A nanobody against a bacterial 4-hydroxybenzoyl-CoA thioesterase

The surface we are looking at is mostly helical and rich in charge. It is formed by two stretches of the target, a bacterial 4-hydroxybenzoyl-CoA thioesterase: one near the start of the chain, which includes a short loop, and one near the end. Our binder, a nanobody, covers both. Every structure and outcome here comes from a computer model, and none of the binding has been tested at the bench.

The target sequence: MKIVHHANYVRYLELARVAWMDEHDRPYRAYVAEGLHFATIRVEVDYRRSAAFDDVLEIATWMEWVRGASLRMSYAIHREGEVLAVAATEHAMVDESGRPRRIPKDRRDALATRALSRRQGA

The starting nanobody: QVKLEESGGGLVQAGGSLRLSCAASGSTLNLKRMGWFRQAPGKEREFVADINLKKGRIYYADSVKGRFTIYRDNYKNTVYLQMNSLKPEDTAVYYCNAFDKKSGKDYWGQGTQVTVSS

Modelled complex:
């Protein structure tokens, strides 16, 4: 069978978000070193076409918005330029005990400059 | 350990220009990102601009976009902030920030004062 199980896309989204953070913000481990974590609170996937087992996938990733304690990421999964799925995730900042925390203001302000909502009219 | 030293601050009239410099030093630098934050009296520190030193991507705060330019010297571990069309609202202590990939830590300079008179 050459069909990718849809749960694998969720793992791919996680990897893509971590790569996005490394490029545009801080590596995820920098937040962990400060006792902060981004907990996934929402996952949305719209499956448009199936993928085969050996397909090479490209994932376009961008931040949709950032707010006081949460952020939204968007994704498009491609095979050779063809969109196979579109997705989004939302994440809330928590401490090591799982309690909600605000994203530190200086980091939230920096992240806001990366967000699509800011570039389109903020 | 990374040391950051800012320079180039001072007093300037509204509409004027200043160039800030931030020089990074240390025995095992692997800096991924450098940038500028500022803090006015009685306010929280706010983001100004940063640059990804590996890939060159640049971001600006809305309040400075079009007036400030961040750039780096590839020959040195130094970033600059060219500040044009300065306004009294730009008055603040400007802090250099750098993220070092090797240590996994953020580093901060001591700050340089920028004062824009009307």

Residues are numbered sequentially along each chain, without an antibody numbering scheme. At the outset, the nanobody's CDR1 and CDR2 loops gather around target residues D22 to D25, and CDR3 lies over target R26 to A30. The other stretch, target K105 to R118, meets the nanobody's framework and part of CDR2. Both chains have a D106, so keep an eye on which is meant. A script picks the replacements, always in the binder, and each mutant is compared with the best design so far, which we call the working design.

1. We begin with Y59Q in CDR2 and G104F in CDR3. Y59 hydrogen-bonds to target H24 and rests against target T113 and R114, while G104 only grazes target A30. The mutant is predicted to bind far worse, and the model cannot place it with confidence. The tyrosine spans both stretches of the site, and glutamine probably cannot stand in for its broad ring, although the bulky phenylalanine may also be responsible.

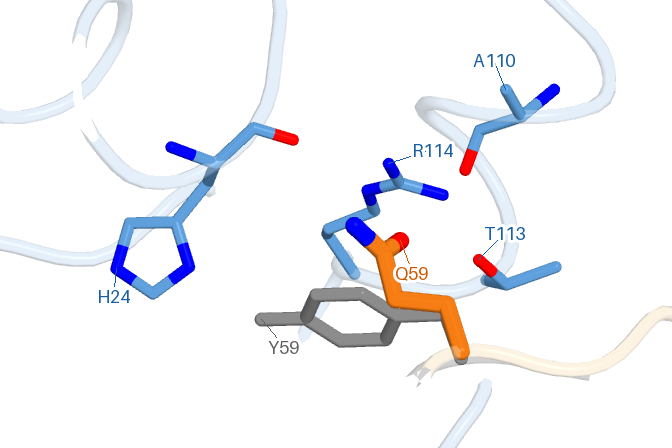
Y59Q laid onto the earlier design's pose near target H24, A110, T113 and R114, with the old side chain gray, the new one orange and target residues blue. Throughout, dashed lines are the polar contacts of just the one model drawn; a bond that most other predictions lack is treated as absent in the text.

2. Next come R33K and Y59R. In CDR1, R33 hydrogen-bonds to the backbone of target E23 and D25 and leans on H24, the histidine that Y59 also holds. Predicted affinity falls sharply, and no reliable pose emerges. Lysine keeps the charge but lacks arginine's flat, branched set of hydrogen-bond donors, and an arginine at 59 would bring positive charge up to target R114. Either could account for the loss.

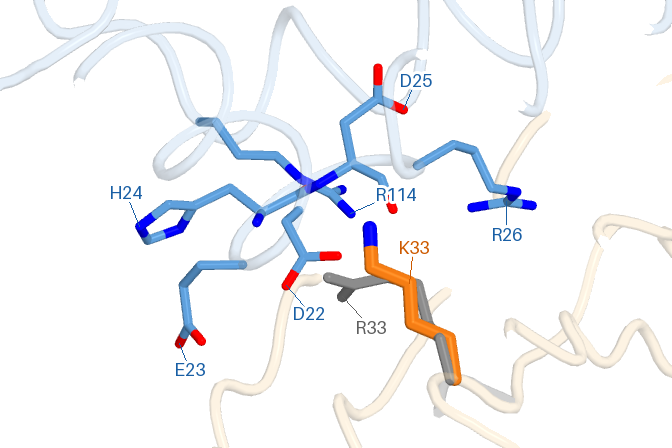
R33K laid onto the earlier design's pose, with target D22 through R26 and R114.

3. This mutant combines Y59S with D106V. Alongside the tyrosine's contacts, it changes a CDR3 aspartate that forms a salt bridge with target R26 and sits near the like charge of target E34. It is far inferior by the score, and its placement is uncertain. Serine is probably too short to span the tyrosine's partners, and valine cannot make a salt bridge, so again we have two suspects.

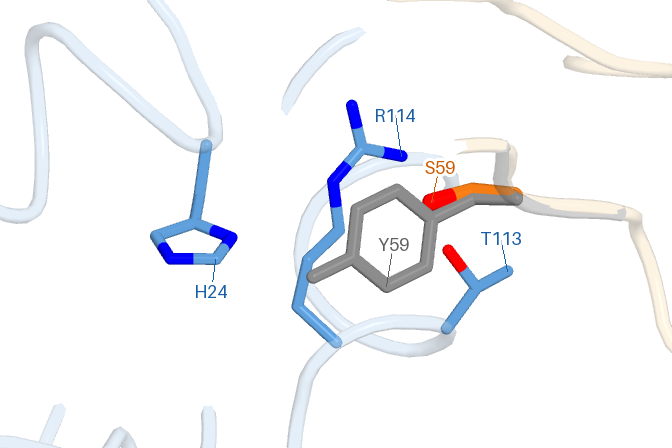
Y59S laid onto the earlier design's pose, beside target H24, T113 and R114.

4. Now we take K55Y alone. This CDR2 lysine lies against target E23 and pairs with its charge. The mutant is predicted to bind worse, with no trustworthy pose to inspect. Losing the salt bridge is a plausible cost, at least with the rest of the loop as it stands.

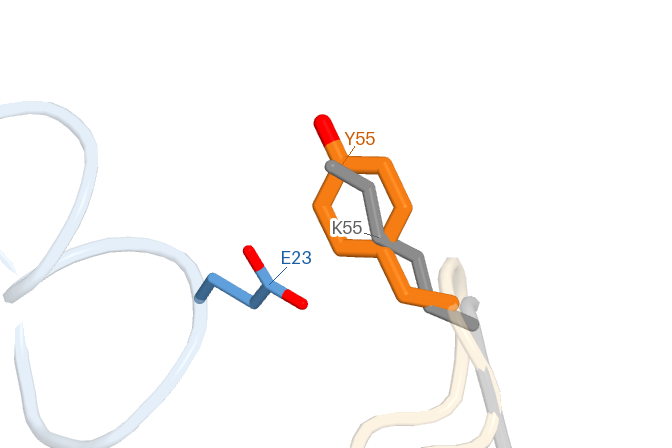
K55Y beside target E23.

5. Here the replacements are R57G and D106M. R57, in CDR2, forms a salt bridge with target E23 and touches H24, and binder D106 pairs with target R26. Predicted affinity falls a long way, and the model settles on no dependable arrangement. Two charge pairs disappear together, and glycine may also loosen CDR2, so we cannot apportion the loss. Our working design is still the starting sequence.

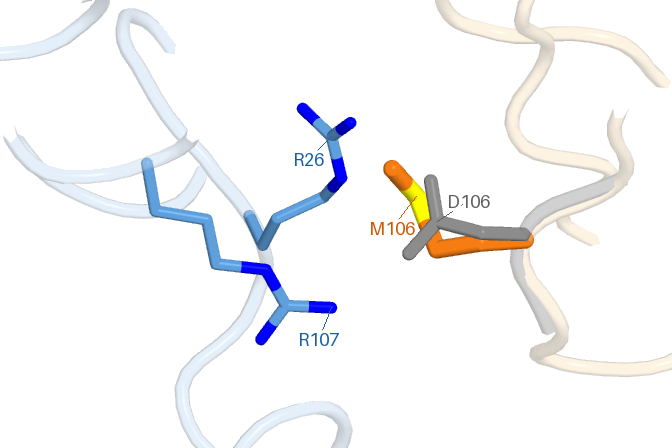
D106M laid onto the earlier design's pose, near target R26 and R107.

6. K55Y returns, accompanied by I58T. K55 has its salt bridge to target E23, whereas I58, also in CDR2, has no lasting contact with the target. This mutant is predicted to bind far better, and both replacements enter the working design. Y55 only brushes E23, and T58 makes no steady contact. The gains appear elsewhere: binder K32 hydrogen-bonds to the backbone of target D22, the backbone of binder R45 bonds to target K105, and binder W108 settles against target D106. Since K55Y alone is unfavorable, adding I58T makes the difference, though we have not seen it without the tyrosine. Its effect is presumably indirect, perhaps through the shape of the loop.

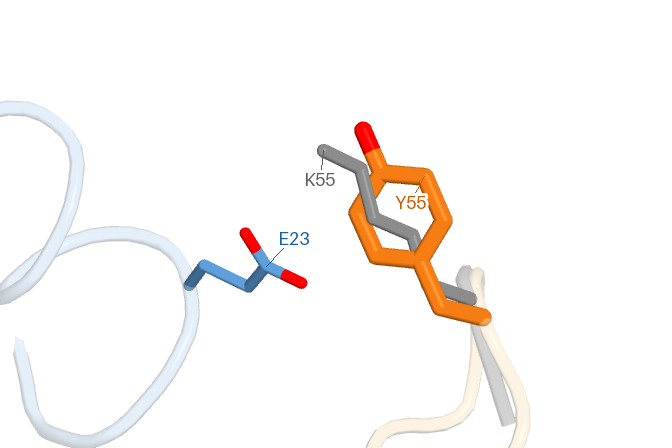
K55Y in the double mutant, next to target E23.

7. We stay in CDR2 for D50A and R57M. D50 forms a salt bridge with target R114, and R57 engages target E23 and H24. By the score the mutant is far inferior, and it has no convincing pose. Neutral side chains give up a charge pair on each stretch of the site, which is a likely explanation, but their separate costs are unknown.

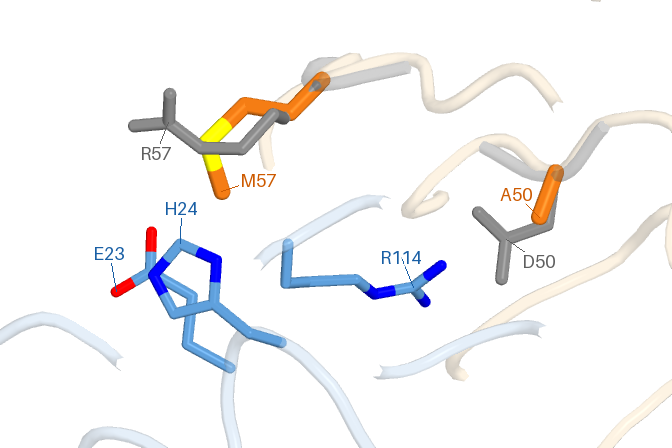
R57M and D50A laid onto the earlier design's pose, with target E23, H24 and R114.

8. G56N changes a CDR2 glycine that makes no steady contact with the target. Predicted affinity falls steeply, and the model loses confidence in the pose. Contacts do not explain this. Glycine can adopt backbone angles that are costly for other residues, and the turn may depend on that freedom.

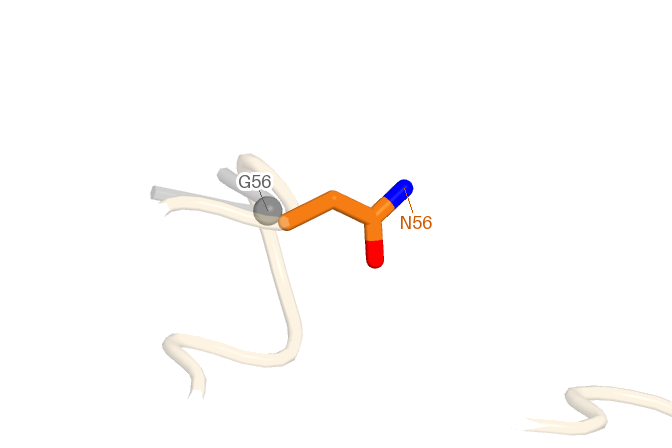
G56N, with no target residue near enough to draw.

9. Consider R33G together with D106V. The arginine holds the backbone of target E23 and D25, and the aspartate pairs with target R26. The mutant is predicted to bind much worse and cannot be placed reliably. Removing R33 would ease its like-charge proximity to target R26 and R114, but any such relief seems outweighed by what the two replacements take away.

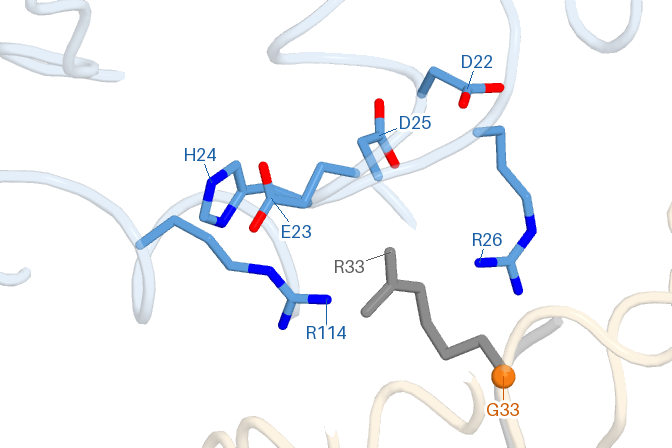
R33G laid onto the earlier design's pose, with target D22 through R26 and R114.

10. R57K exchanges one positive side chain for another where the binder meets target E23 and H24. The result is far inferior by the score, with the pose left in doubt. Because this is a single replacement, we learn that charge alone is insufficient here. Arginine's reach and flat end probably matter, either against the target or in supporting CDR2.

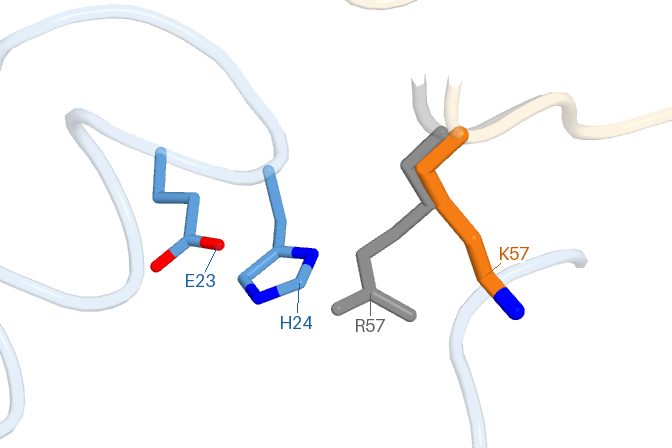
R57K near target E23 and H24.

11. Our next pair is Y55M and F99Y. Y55 has only slight contact with target E23, while F99, in CDR3, lies across target R26, P27 and A30. Predicted affinity falls heavily, and no credible pose remains. An added hydroxyl may fit poorly on that small, largely nonpolar patch, or methionine may undo the CDR2 arrangement that came with Y55 and T58.

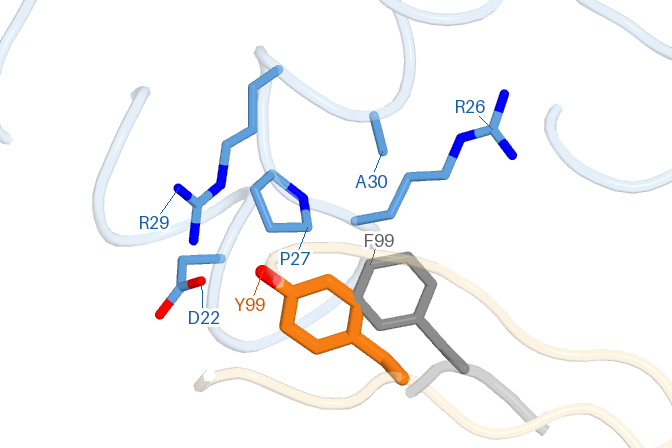
F99Y among target D22, R26, P27, R29 and A30.

12. We turn to K32L and D106E. K32, in CDR1, holds target D22 through packing, a salt bridge and a hydrogen bond to its backbone, and binder D106 pairs with target R26. This mutant is predicted to bind worse. L32 now rests on target P27. E106 keeps the bridge to R26 and adds one to target R107, though it remains near target E34. So an extra salt bridge does not guarantee a gain. Losing the polar contact with D22 may outweigh it, or the longer acid may fit less well.

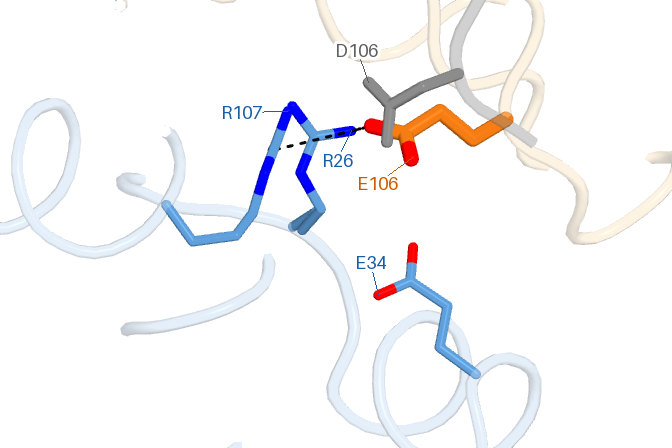
D106E with target R26, E34 and R107.

13. Now K32R is paired with G104L, changing the lysine on target D22 and the glycine that skims target A30. Predicted affinity rises, and we carry both replacements forward. R32 retains the salt bridge to D22, although the lysine's other contacts are gone, and L104 lies against target R29, A30 and A33. That added nonpolar contact is an appealing explanation, but neither replacement is tested alone.

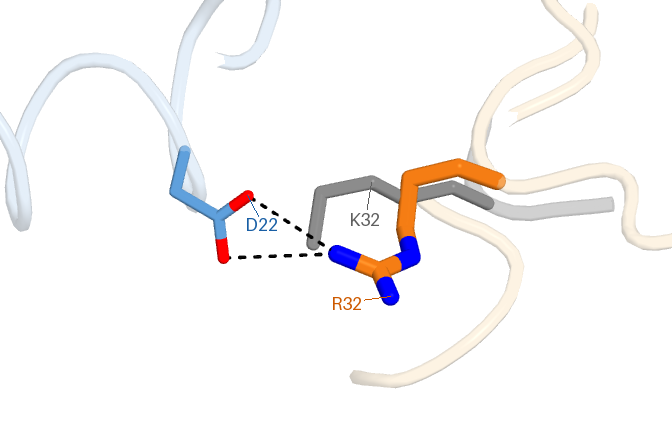
K32R beside target D22.

14. S103T adds a methyl group to a CDR3 serine that has no regular partner on the target. The score is essentially unchanged, and we keep serine. Threonine finds no steady partner either, which suggests that this position tolerates a small change without gaining from it.

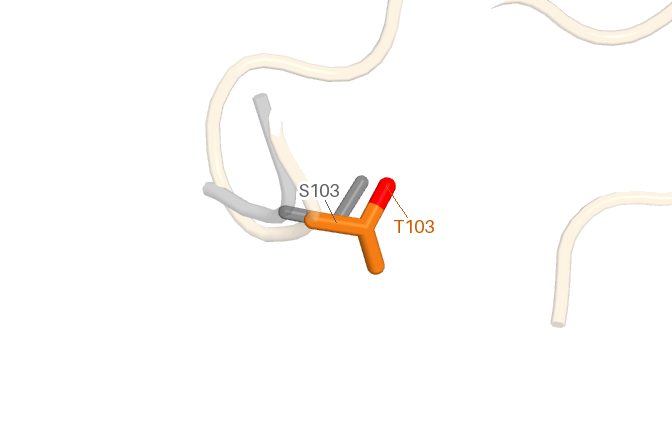
S103T, with no target residue close enough to show.

15. N52G removes a CDR2 side chain at a position that hydrogen-bonds to the backbone of target E23. The mutant is superior by the score and becomes the working design. G52 makes no steady contact. In addition, binder R33 loses its bond to target D25, R57 loses its salt bridge to target E23, and L104 leaves target A33. The contacts therefore do not explain the gain; glycine may let the loop settle with less strain. Notice, too, that whatever favors arginine at 57 probably goes beyond that salt bridge.

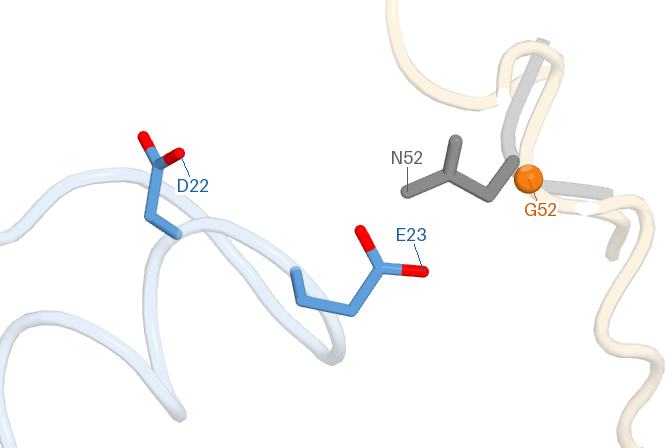
N52G near target D22 and E23.

16. With R32N we revisit CDR1, where the arginine by now only grazes target D22 and E23. Predicted affinity holds about level, so R32 stays. N32 hydrogen-bonds to the backbone of target D22 and D25, while binder R33 rests on target H24 again and moves away from R26. The new contacts bring no net gain, but position 32 apparently does not need a positive charge in this design.

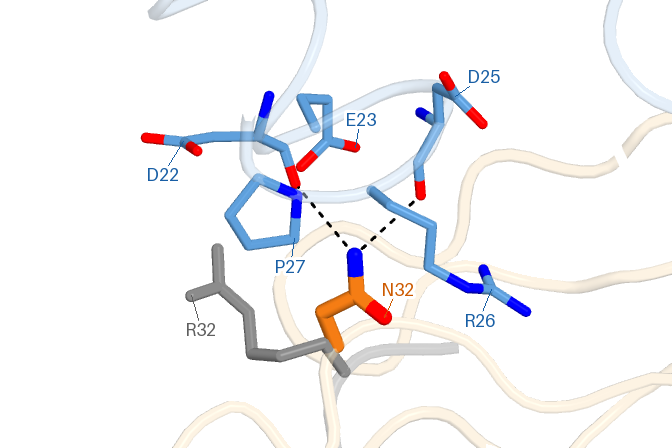
R32N with target D22, E23, D25, R26 and P27.

17. L104P changes the CDR3 leucine that rests on target R29. The mutant is predicted to bind far worse, and leucine is retained. P104 makes only glancing contact with target R29, A30 and A33. Farther away, binder R45 loses its backbone bond to target K105, and W108 lifts off target D106. Glycine also makes little contact here and is tolerated in earlier designs, so proline's rigid backbone probably distorts CDR3 and shifts the wider interface.

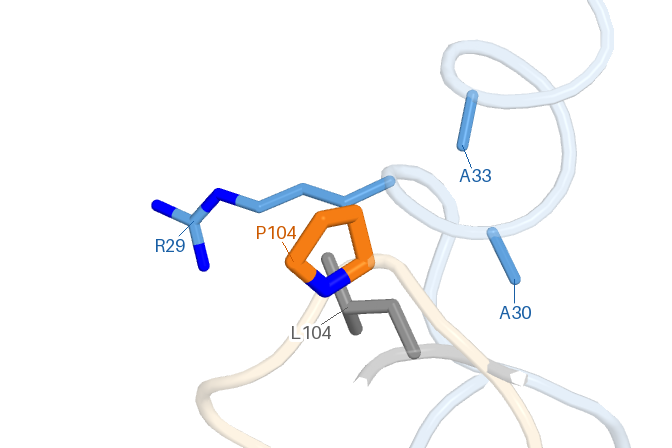
L104P beside target R29, A30 and A33.

The best design is thus mutant 15, carrying K32R, N52G, K55Y, I58T and G104L. It is predicted to bind far better than the starting nanobody, and its modelled interface is confident.

Its sequence: QVKLEESGGGLVQAGGSLRLSCAASGSTLNLRRMGWFRQAPGKEREFVADIGLKYGRTYYADSVKGRFTIYRDNYKNTVYLQMNSLKPEDTAVYYCNAFDKKSLKDYWGQGTQVTVSS

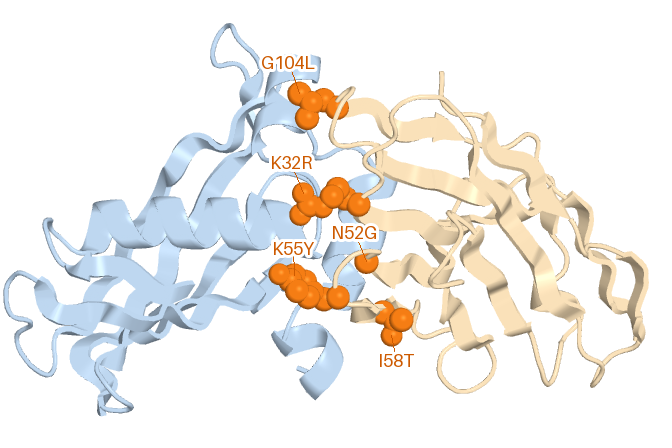
The whole final complex, with the target pale blue, the binder pale orange and the side chains that differ from the start as orange spheres.

So what does this target want? The predictions favor a binder that holds both stretches with matched charges and well-placed rings. Binder D50, D62 and D106 offer acids to target R114, R118 and R26, while R45 pairs with target D106. R33 bonds to the backbone of target E23, and N97 bonds to target R26. Y59 links target H24 to T113 and R114, F99 covers target R26, P27 and A30, and framework F37, F47 and W108 lie along the helix from target D106 to T113. These are sensible to preserve, though their individual roles are inferred from contacts and, for some, from paired replacements.

In CDR2, the predictions favor glycine at 52 and 56, arginine at 57, and tyrosine at 55 together with threonine at 58, probably as much for loop shape as for contact. Leucine suits position 104, position 32 accepts arginine or asparagine, and position 103 accepts serine or threonine. They argue against proline at 104, asparagine at 56, lysine at 57, and paired replacements that strip away the rings or charge partners. On this surface, an added contact need not raise predicted affinity, and a residue that never settles against the target can still change it greatly.